The starting design was a 121-residue nanobody (VHH) modelled against large ribosomal subunit protein eL18 from an unclassified member of Candidatus Altiarchaeales. It sat across a pair of target helices and the neighbouring C-terminal tail.

Target sequence: MPRTHEYEDPTRLRLIEELKEAARKNNAKIWRAIAKELSRSRKNRCSVNIWKINRYTSKGDVVVVPGKLLGDGTLDHKVEIAAFRFTESAKKKIEAAGGCVRTIPELVKKNPKGSNVIIMG

Starting nanobody: EVQLVESGGGVVQPGGSLRLSCAASGFLFDLFHMSWVRQAPGKGPEWVSAIISGNGRTYYADSVKGRFTISRDNSKNTLYLQMNSLRPEDTALYYCAKDKFAPEDNEEAISSQGTLVTVSS

Predicted structure:
């Protein structure tokens, strides 16, 4: 059976619904905003490189990327990052800087209200 | 739909001060990072400052550190730039930008008219 939900993969669609429910349950606008970004057409989806993370975060920050995190640039401090997808080089740079990599559902479970979470994209 | 309207520019002597304002509408202001960008005559755009949603941290280009202060009032959907100790090289057209999820995502900066700051004796 062909996919008919705007030709999206099922992982993306499930995440979008999970985020909408998390936003309702926790009165947390941040998850709704992330779900909206994941719902955008392929042309308009966010993609962000490590150098932007490095530029605009500080040690210990918690970041969510509503899209793909790419490995260009350097990371010089630890951050906790959740993204829809990571390149392997991005994962390695995060871990080498002492940070950690999460899925977005893992971040929602850990911090349901999204307090002090920085959206990067 | 997204609208950004800058004001507060003018002519000022070196060493003087100005406060720029940026009135925003058409989006959930408190969820987005906001930036100031300036463009001097005959030069390309130069990022000046950013304020990160979520953690409220502020970032500045080296050329303005210690002299400029970015701030925001989420209840008024307004971004500010306090400019002190102004120098002739600060002469430029100043734009605010809705950074989608990073200061370099400046789609809205292209659509704004900016506010002109002229520093001359």

Every structure and every verdict on binding here came from computation, not measurement. Residues are numbered sequentially along each chain, not by an antibody scheme.

The binder's Ile52, Tyr59, Pro103 and Glu104 gathered around target Tyr56. Along the target's tail, binder Ile52 and Asn55 lay against Ile118, His33 hydrogen-bonded to the backbone of Ile119, and Phe101 reached the terminal Gly121. Binder Arg57 formed a salt bridge with target Asp61, while binder Lys100 sat near the like charge of target Arg40. This design was the first lead, and each round mutated the lead of the moment.

In the first round, K100Y+F101Q+A102W in the binder's CDR3 loop was predicted to disfavor binding. Phe101 had nestled among target Glu37, Pro66, Ile119, Met120 and Gly121, and Ala102 had rested on target Lys52. The variant could not be placed reliably, so its contacts were unknown. Losing the aromatic ring or crowding the alanine's site may have hurt, but no single mutation could be blamed.

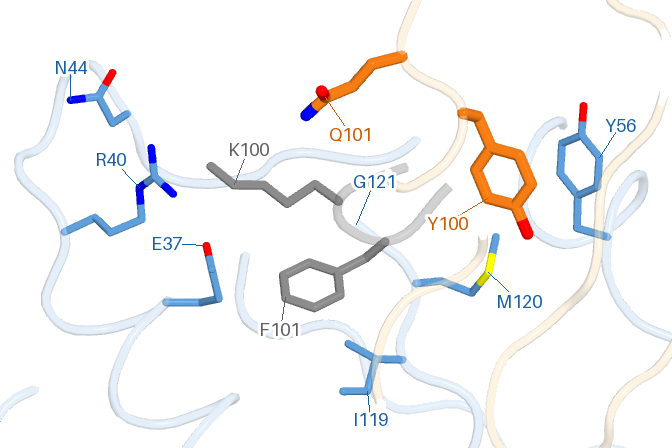
F101Q and K100Y overlaid on the earlier pose near target Glu37, Arg40 and Ile119 to Gly121, with old side chains gray, new ones orange and target residues blue. Only one of the repeated predictions is pictured each time, with dashes for its possible hydrogen bonds; the text counts only contacts that most of the models share.

With A102G, predicted binding stayed about level, and the lead was unchanged. Without the methyl group, the residue only grazed target Lys52 and Tyr56, and binder Tyr59 lost its hydrogen bond to the Tyr56 backbone. Neither the methyl nor that bond seemed essential in this pose.

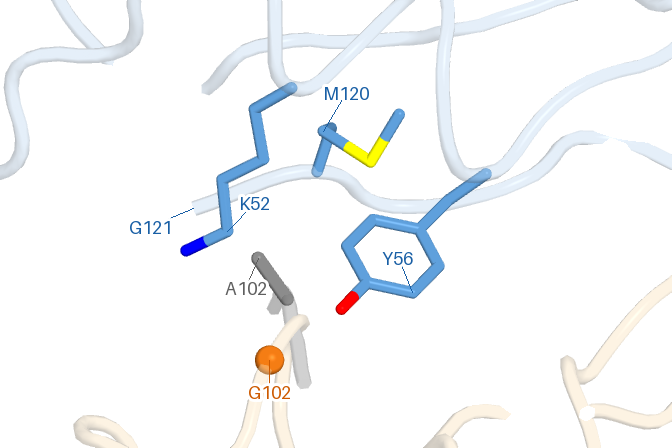
A102G beside target Lys52, Tyr56, Met120 and Gly121.

Carrying K100P, the binder formed a weaker predicted interaction than the current lead. The mutation removed the positive charge near target Arg40, yet no dependable pose emerged. Proline restricts the backbone and lacks an amide hydrogen, so a distorted loop may have outweighed any electrostatic relief.

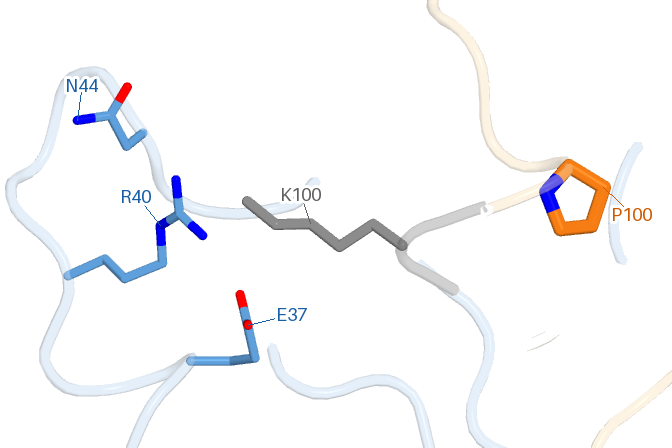
K100P overlaid on the earlier pose near target Glu37, Arg40 and Asn44.

The modelled interaction of the Y59N variant roughly kept the strength of the current lead. Asparagine still touched target Tyr56 but no longer bonded to its backbone, a role that binder Asn55 took up. Binder Arg57 settled against target Tyr56 and Thr57, giving up its packing against Ser58 and its salt bridge with Asp61. Gains and losses apparently cancelled, and the mutation was not kept.

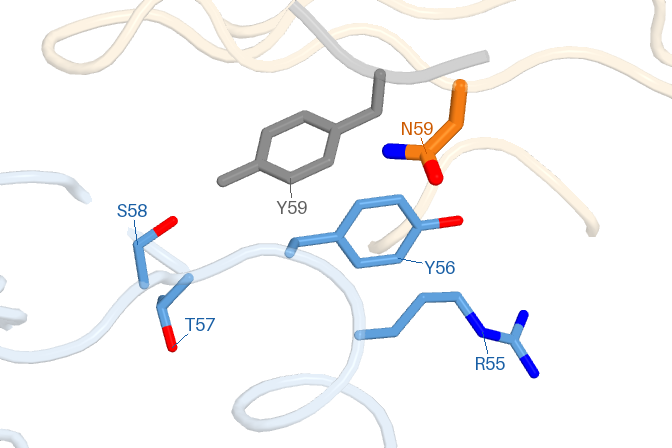
Y59N beside target Arg55, Tyr56, Thr57 and Ser58.

The combination I52M+N55S+P103L was computed to work against binding. All the replaced residues had leaned on target Tyr56 or Ile118, and the variant gave no trustworthy pose for comparison. Exchanging a branched isoleucine and a rigid proline for more flexible residues might have loosened that fit, though the effects could not be separated.

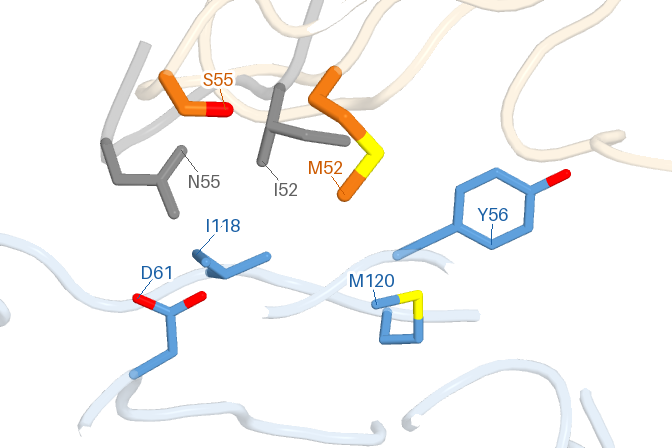
I52M and N55S with target Tyr56, Asp61, Ile118 and Met120.

When I52R+N55Y+Y59R was made, expected binding went down. Again the binder's placement was uncertain. Ile52 and Tyr59 had covered target Tyr56, with Ile52 and Asn55 against Ile118, and charged arginines plausibly suited this largely nonpolar patch poorly. The starting design remained the lead.

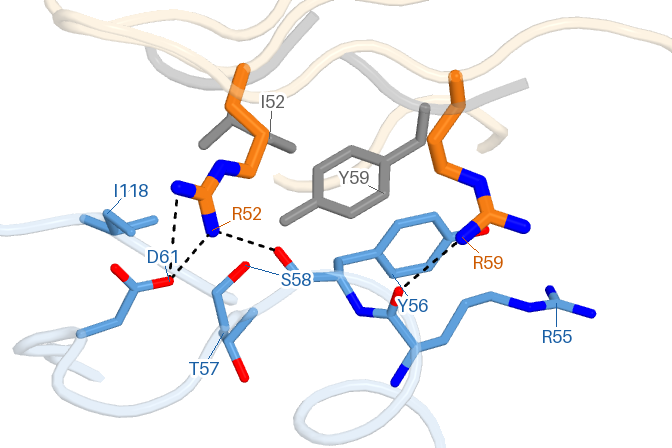
Y59R and I52R near target Arg55, Tyr56, Asp61 and Ile118.

With H33N, the binder made a predicted interaction far stronger than that of the current lead. Asparagine bonded to the backbone of target Ile119 just as histidine had, but the pose shifted. Binder Phe32 now lay against target Ala33, Glu37 and Ile119, and Lys100 was no longer close to target Arg40. Binder Phe101 ended up against target Lys52 and Tyr56, while Asn55 and Arg57 lost their packing on target Ile118 and Ser58, respectively.

The smaller side chain probably let the binder settle into a better fit while preserving the hydrogen bond. A mutation can thus matter mainly through what it allows its neighbours to do. The H33N variant became the lead.

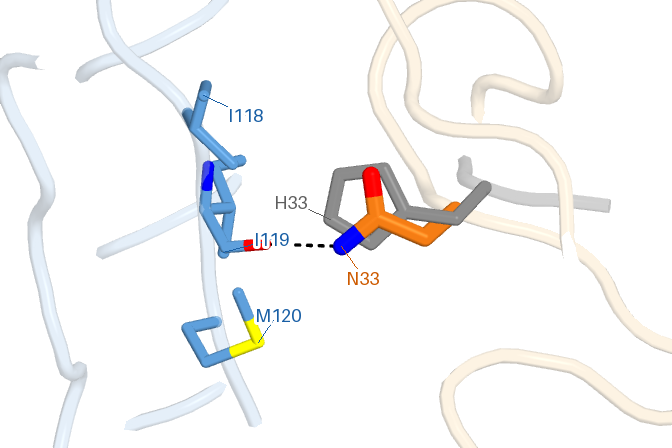
H33N beside target Ile118, Ile119 and Met120.

The interaction of the L31R variant lost predicted strength against this new lead. Leucine had rested on target Lys29, whereas arginine lay on Ile30 and bonded to the backbone of Gly114. Elsewhere, binder Gly26 and Leu28 gained contacts, but Asp99 came near the like charge of target Glu37. That repulsion, or a positive charge placed near Lys29, may have outweighed the additions.

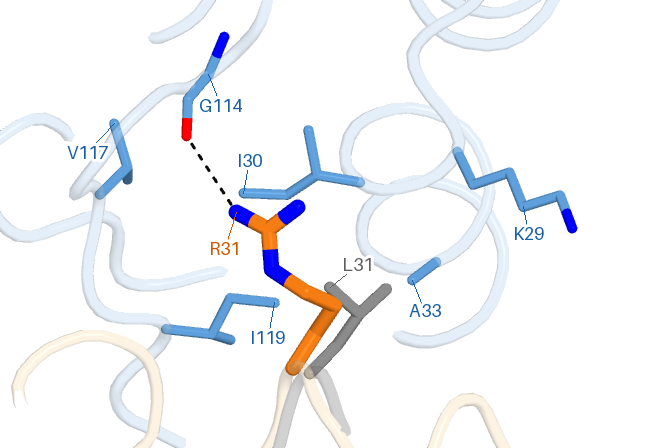
L31R among target Lys29, Ile30, Ala33 and Gly114.

Within CDR3, D99G+F101S+E104D was predicted to disfavor binding. The backbone hydrogen bonds to target Lys52 and Tyr56 survived, but packing thinned. Position 99 left target Gly121, serine lacked the phenylalanine's contact with Lys52 and Tyr56, and the shorter Asp104 scarcely reached target Trp51. Backbone bonds alone seemed unable to make up for the lost side-chain surface.

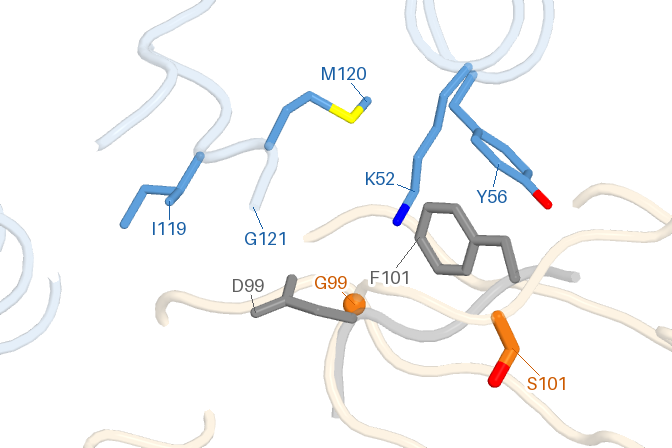
F101S and D99G with target Lys52, Tyr56 and Ile119 to Gly121.

On making Y59L, computed binding fell. Leucine still lay against target Tyr56, and binder Gly26 gained a backbone hydrogen bond to target Lys36, so the contacts did not explain the decline. Since asparagine had been tolerated here, albeit in the earlier pose, the site may prefer a side chain with a polar group.

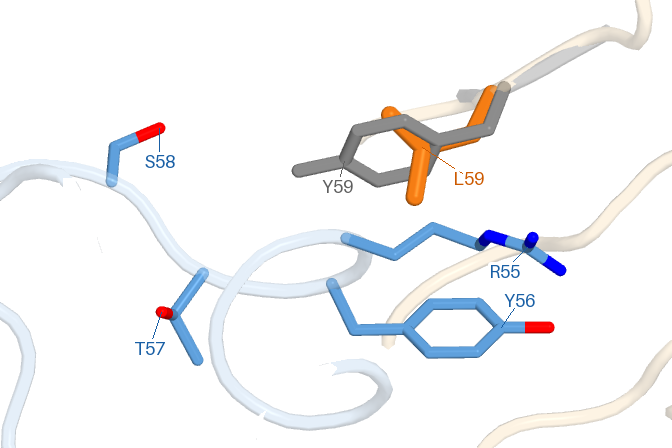
Y59L beside target Arg55, Tyr56, Thr57 and Ser58.

Carrying L28D, the binder formed a stronger modelled interaction than the current lead. Leucine had only brushed target Lys29, Arg32 and Ala33. Aspartate made similarly light contact with Lys29, while binder Leu31 gained packing against target Ile30. An acidic group likely suited this basic edge better than a hydrophobic side chain with little to bury itself against. L28D was carried forward alongside H33N.

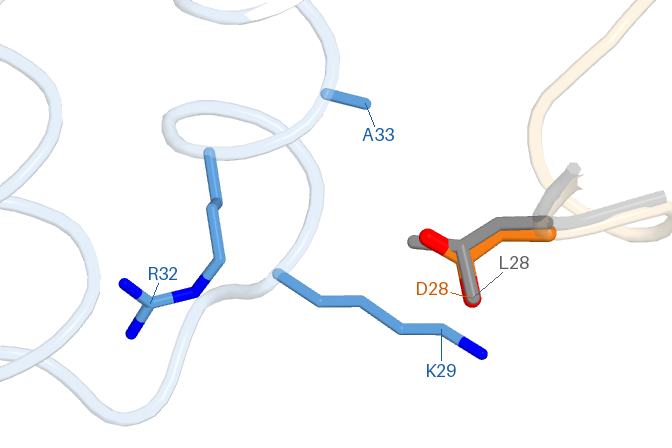
L28D near target Lys29, Arg32 and Ala33.

The interaction of the G54A+F101I+N106A variant gained predicted strength over the current lead. Ala54 met target Asn116 and Ile118, where glycine had made no lasting contact. Ile101 preserved the packing against target Lys52 and Tyr56 and the backbone hydrogen bond to Tyr56, and position 106 stayed off the interface. Binder Ala102 and Pro103 picked up target Tyr56 and Arg55, respectively, while binder Trp47 lost touch with Tyr56.

Filling a small gap with the Ala54 methyl was one plausible benefit and reseating CDR3 another, but no variant isolated either. All three mutations joined the lead.

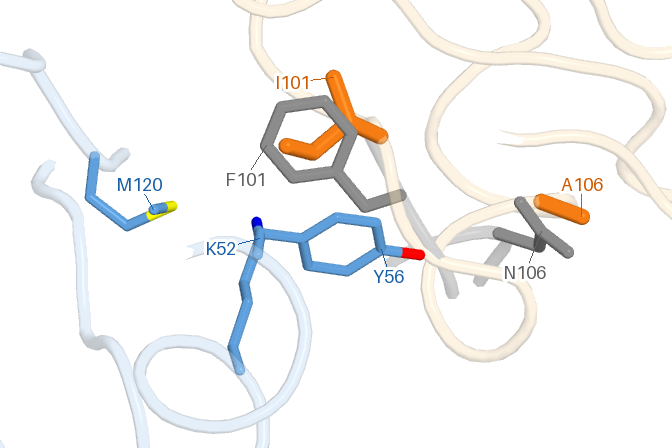
F101I and N106A, with target Lys52, Tyr56 and Met120.

With E107N added, expected binding stayed about the same. Neither glutamate nor asparagine engaged the target steadily, which probably explained why removing the charge mattered little, although binder Ile52 lost its contact with target Tyr56. The lead kept Glu107.

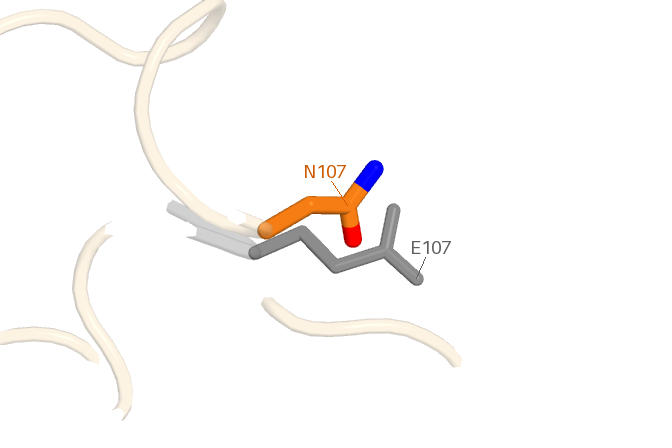
E107N, with no target residue near enough to be drawn.

Bearing D30V+I52L+Y59V, the binder made a predicted interaction far weaker than that of the current lead. Val30 lost the aspartate's salt bridge with target Lys29, and Leu52 touched target Tyr56 but no longer Ile118. Val59 remained on Tyr56. New hydrogen bonds from binder Asn55 to target Asp61 and from Arg57 to the target's Thr57 backbone did not compensate. The lost charge pair and tail contact were likely costs, though Y59V may also have contributed.

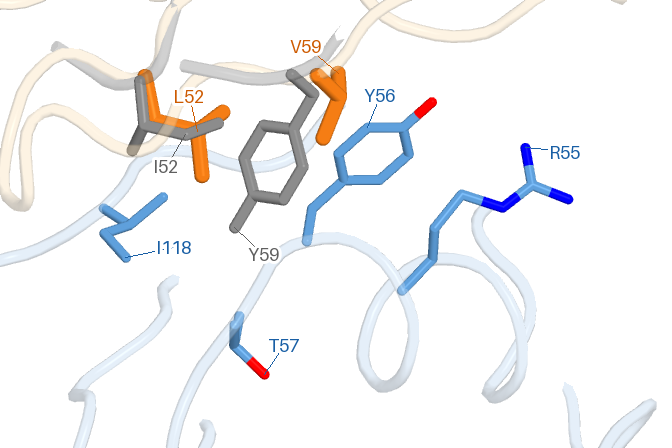
I52L and Y59V near target Arg55, Tyr56, Thr57 and Ile118.

The modelled interaction of the I52W variant lost a great deal of strength against the current lead. Tryptophan retained target Tyr56 and Ile118 and even reached Met120, but binder Ala54 parted from target Asn116. The bulky ring may have wedged the loop away from the tail, although the contact changes alone hardly accounted for so large a drop.

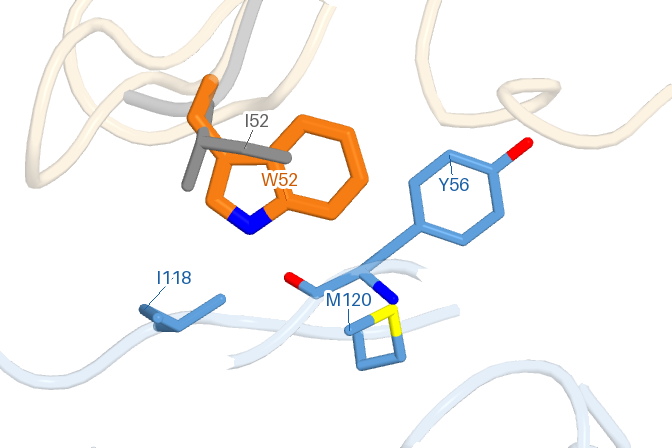
I52W with target Tyr56, Ile118 and Met120.

The best design of the series therefore carried L28D+H33N+G54A+F101I+N106A. Its predicted binding was far better than that of the start, and its interface was modelled with confidence.

Final nanobody: EVQLVESGGGVVQPGGSLRLSCAASGFDFDLFNMSWVRQAPGKGPEWVSAIISANGRTYYADSVKGRFTISRDNSKNTLYLQMNSLRPEDTALYYCAKDKIAPEDAEEAISSQGTLVTVSS

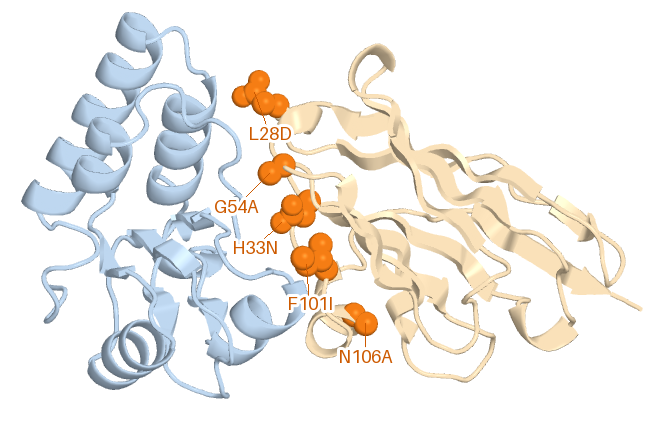
The whole final complex, with the target pale blue, the binder pale orange and the side chains that differ from the start as orange spheres.

Overall, the predictions favored a binder that fitted closely around target Tyr56 and the C-terminal tail. Along the tail, that meant a compact hydrogen-bonding Asn33 for the backbone of target Ile119, an aromatic Phe32 spanning target Ala33, Glu37 and Ile119, and a branched Ile52 between target Tyr56 and Ile118, with a small Ala54 nearby. Binder Tyr59, Ile101 and Ala102 covered Tyr56, while Pro103 and Glu104 rested on target Arg55 and Trp51.

Around this core, the favored design offered complementary charges. Acidic Asp28 and Asp30 joined Leu31 at target Lys29, and binder Arg57, Lys98 and Asp105 paired with target Asp61, Glu37 and Lys52, respectively. The predictions argued against tryptophan at binder position 52, arginine at 31, leucine at 59 and proline at 100. They also disfavored combinations that trimmed the CDR3 side chains or gave up both the Lys29 salt bridge and the hold of Ile52 on the tail.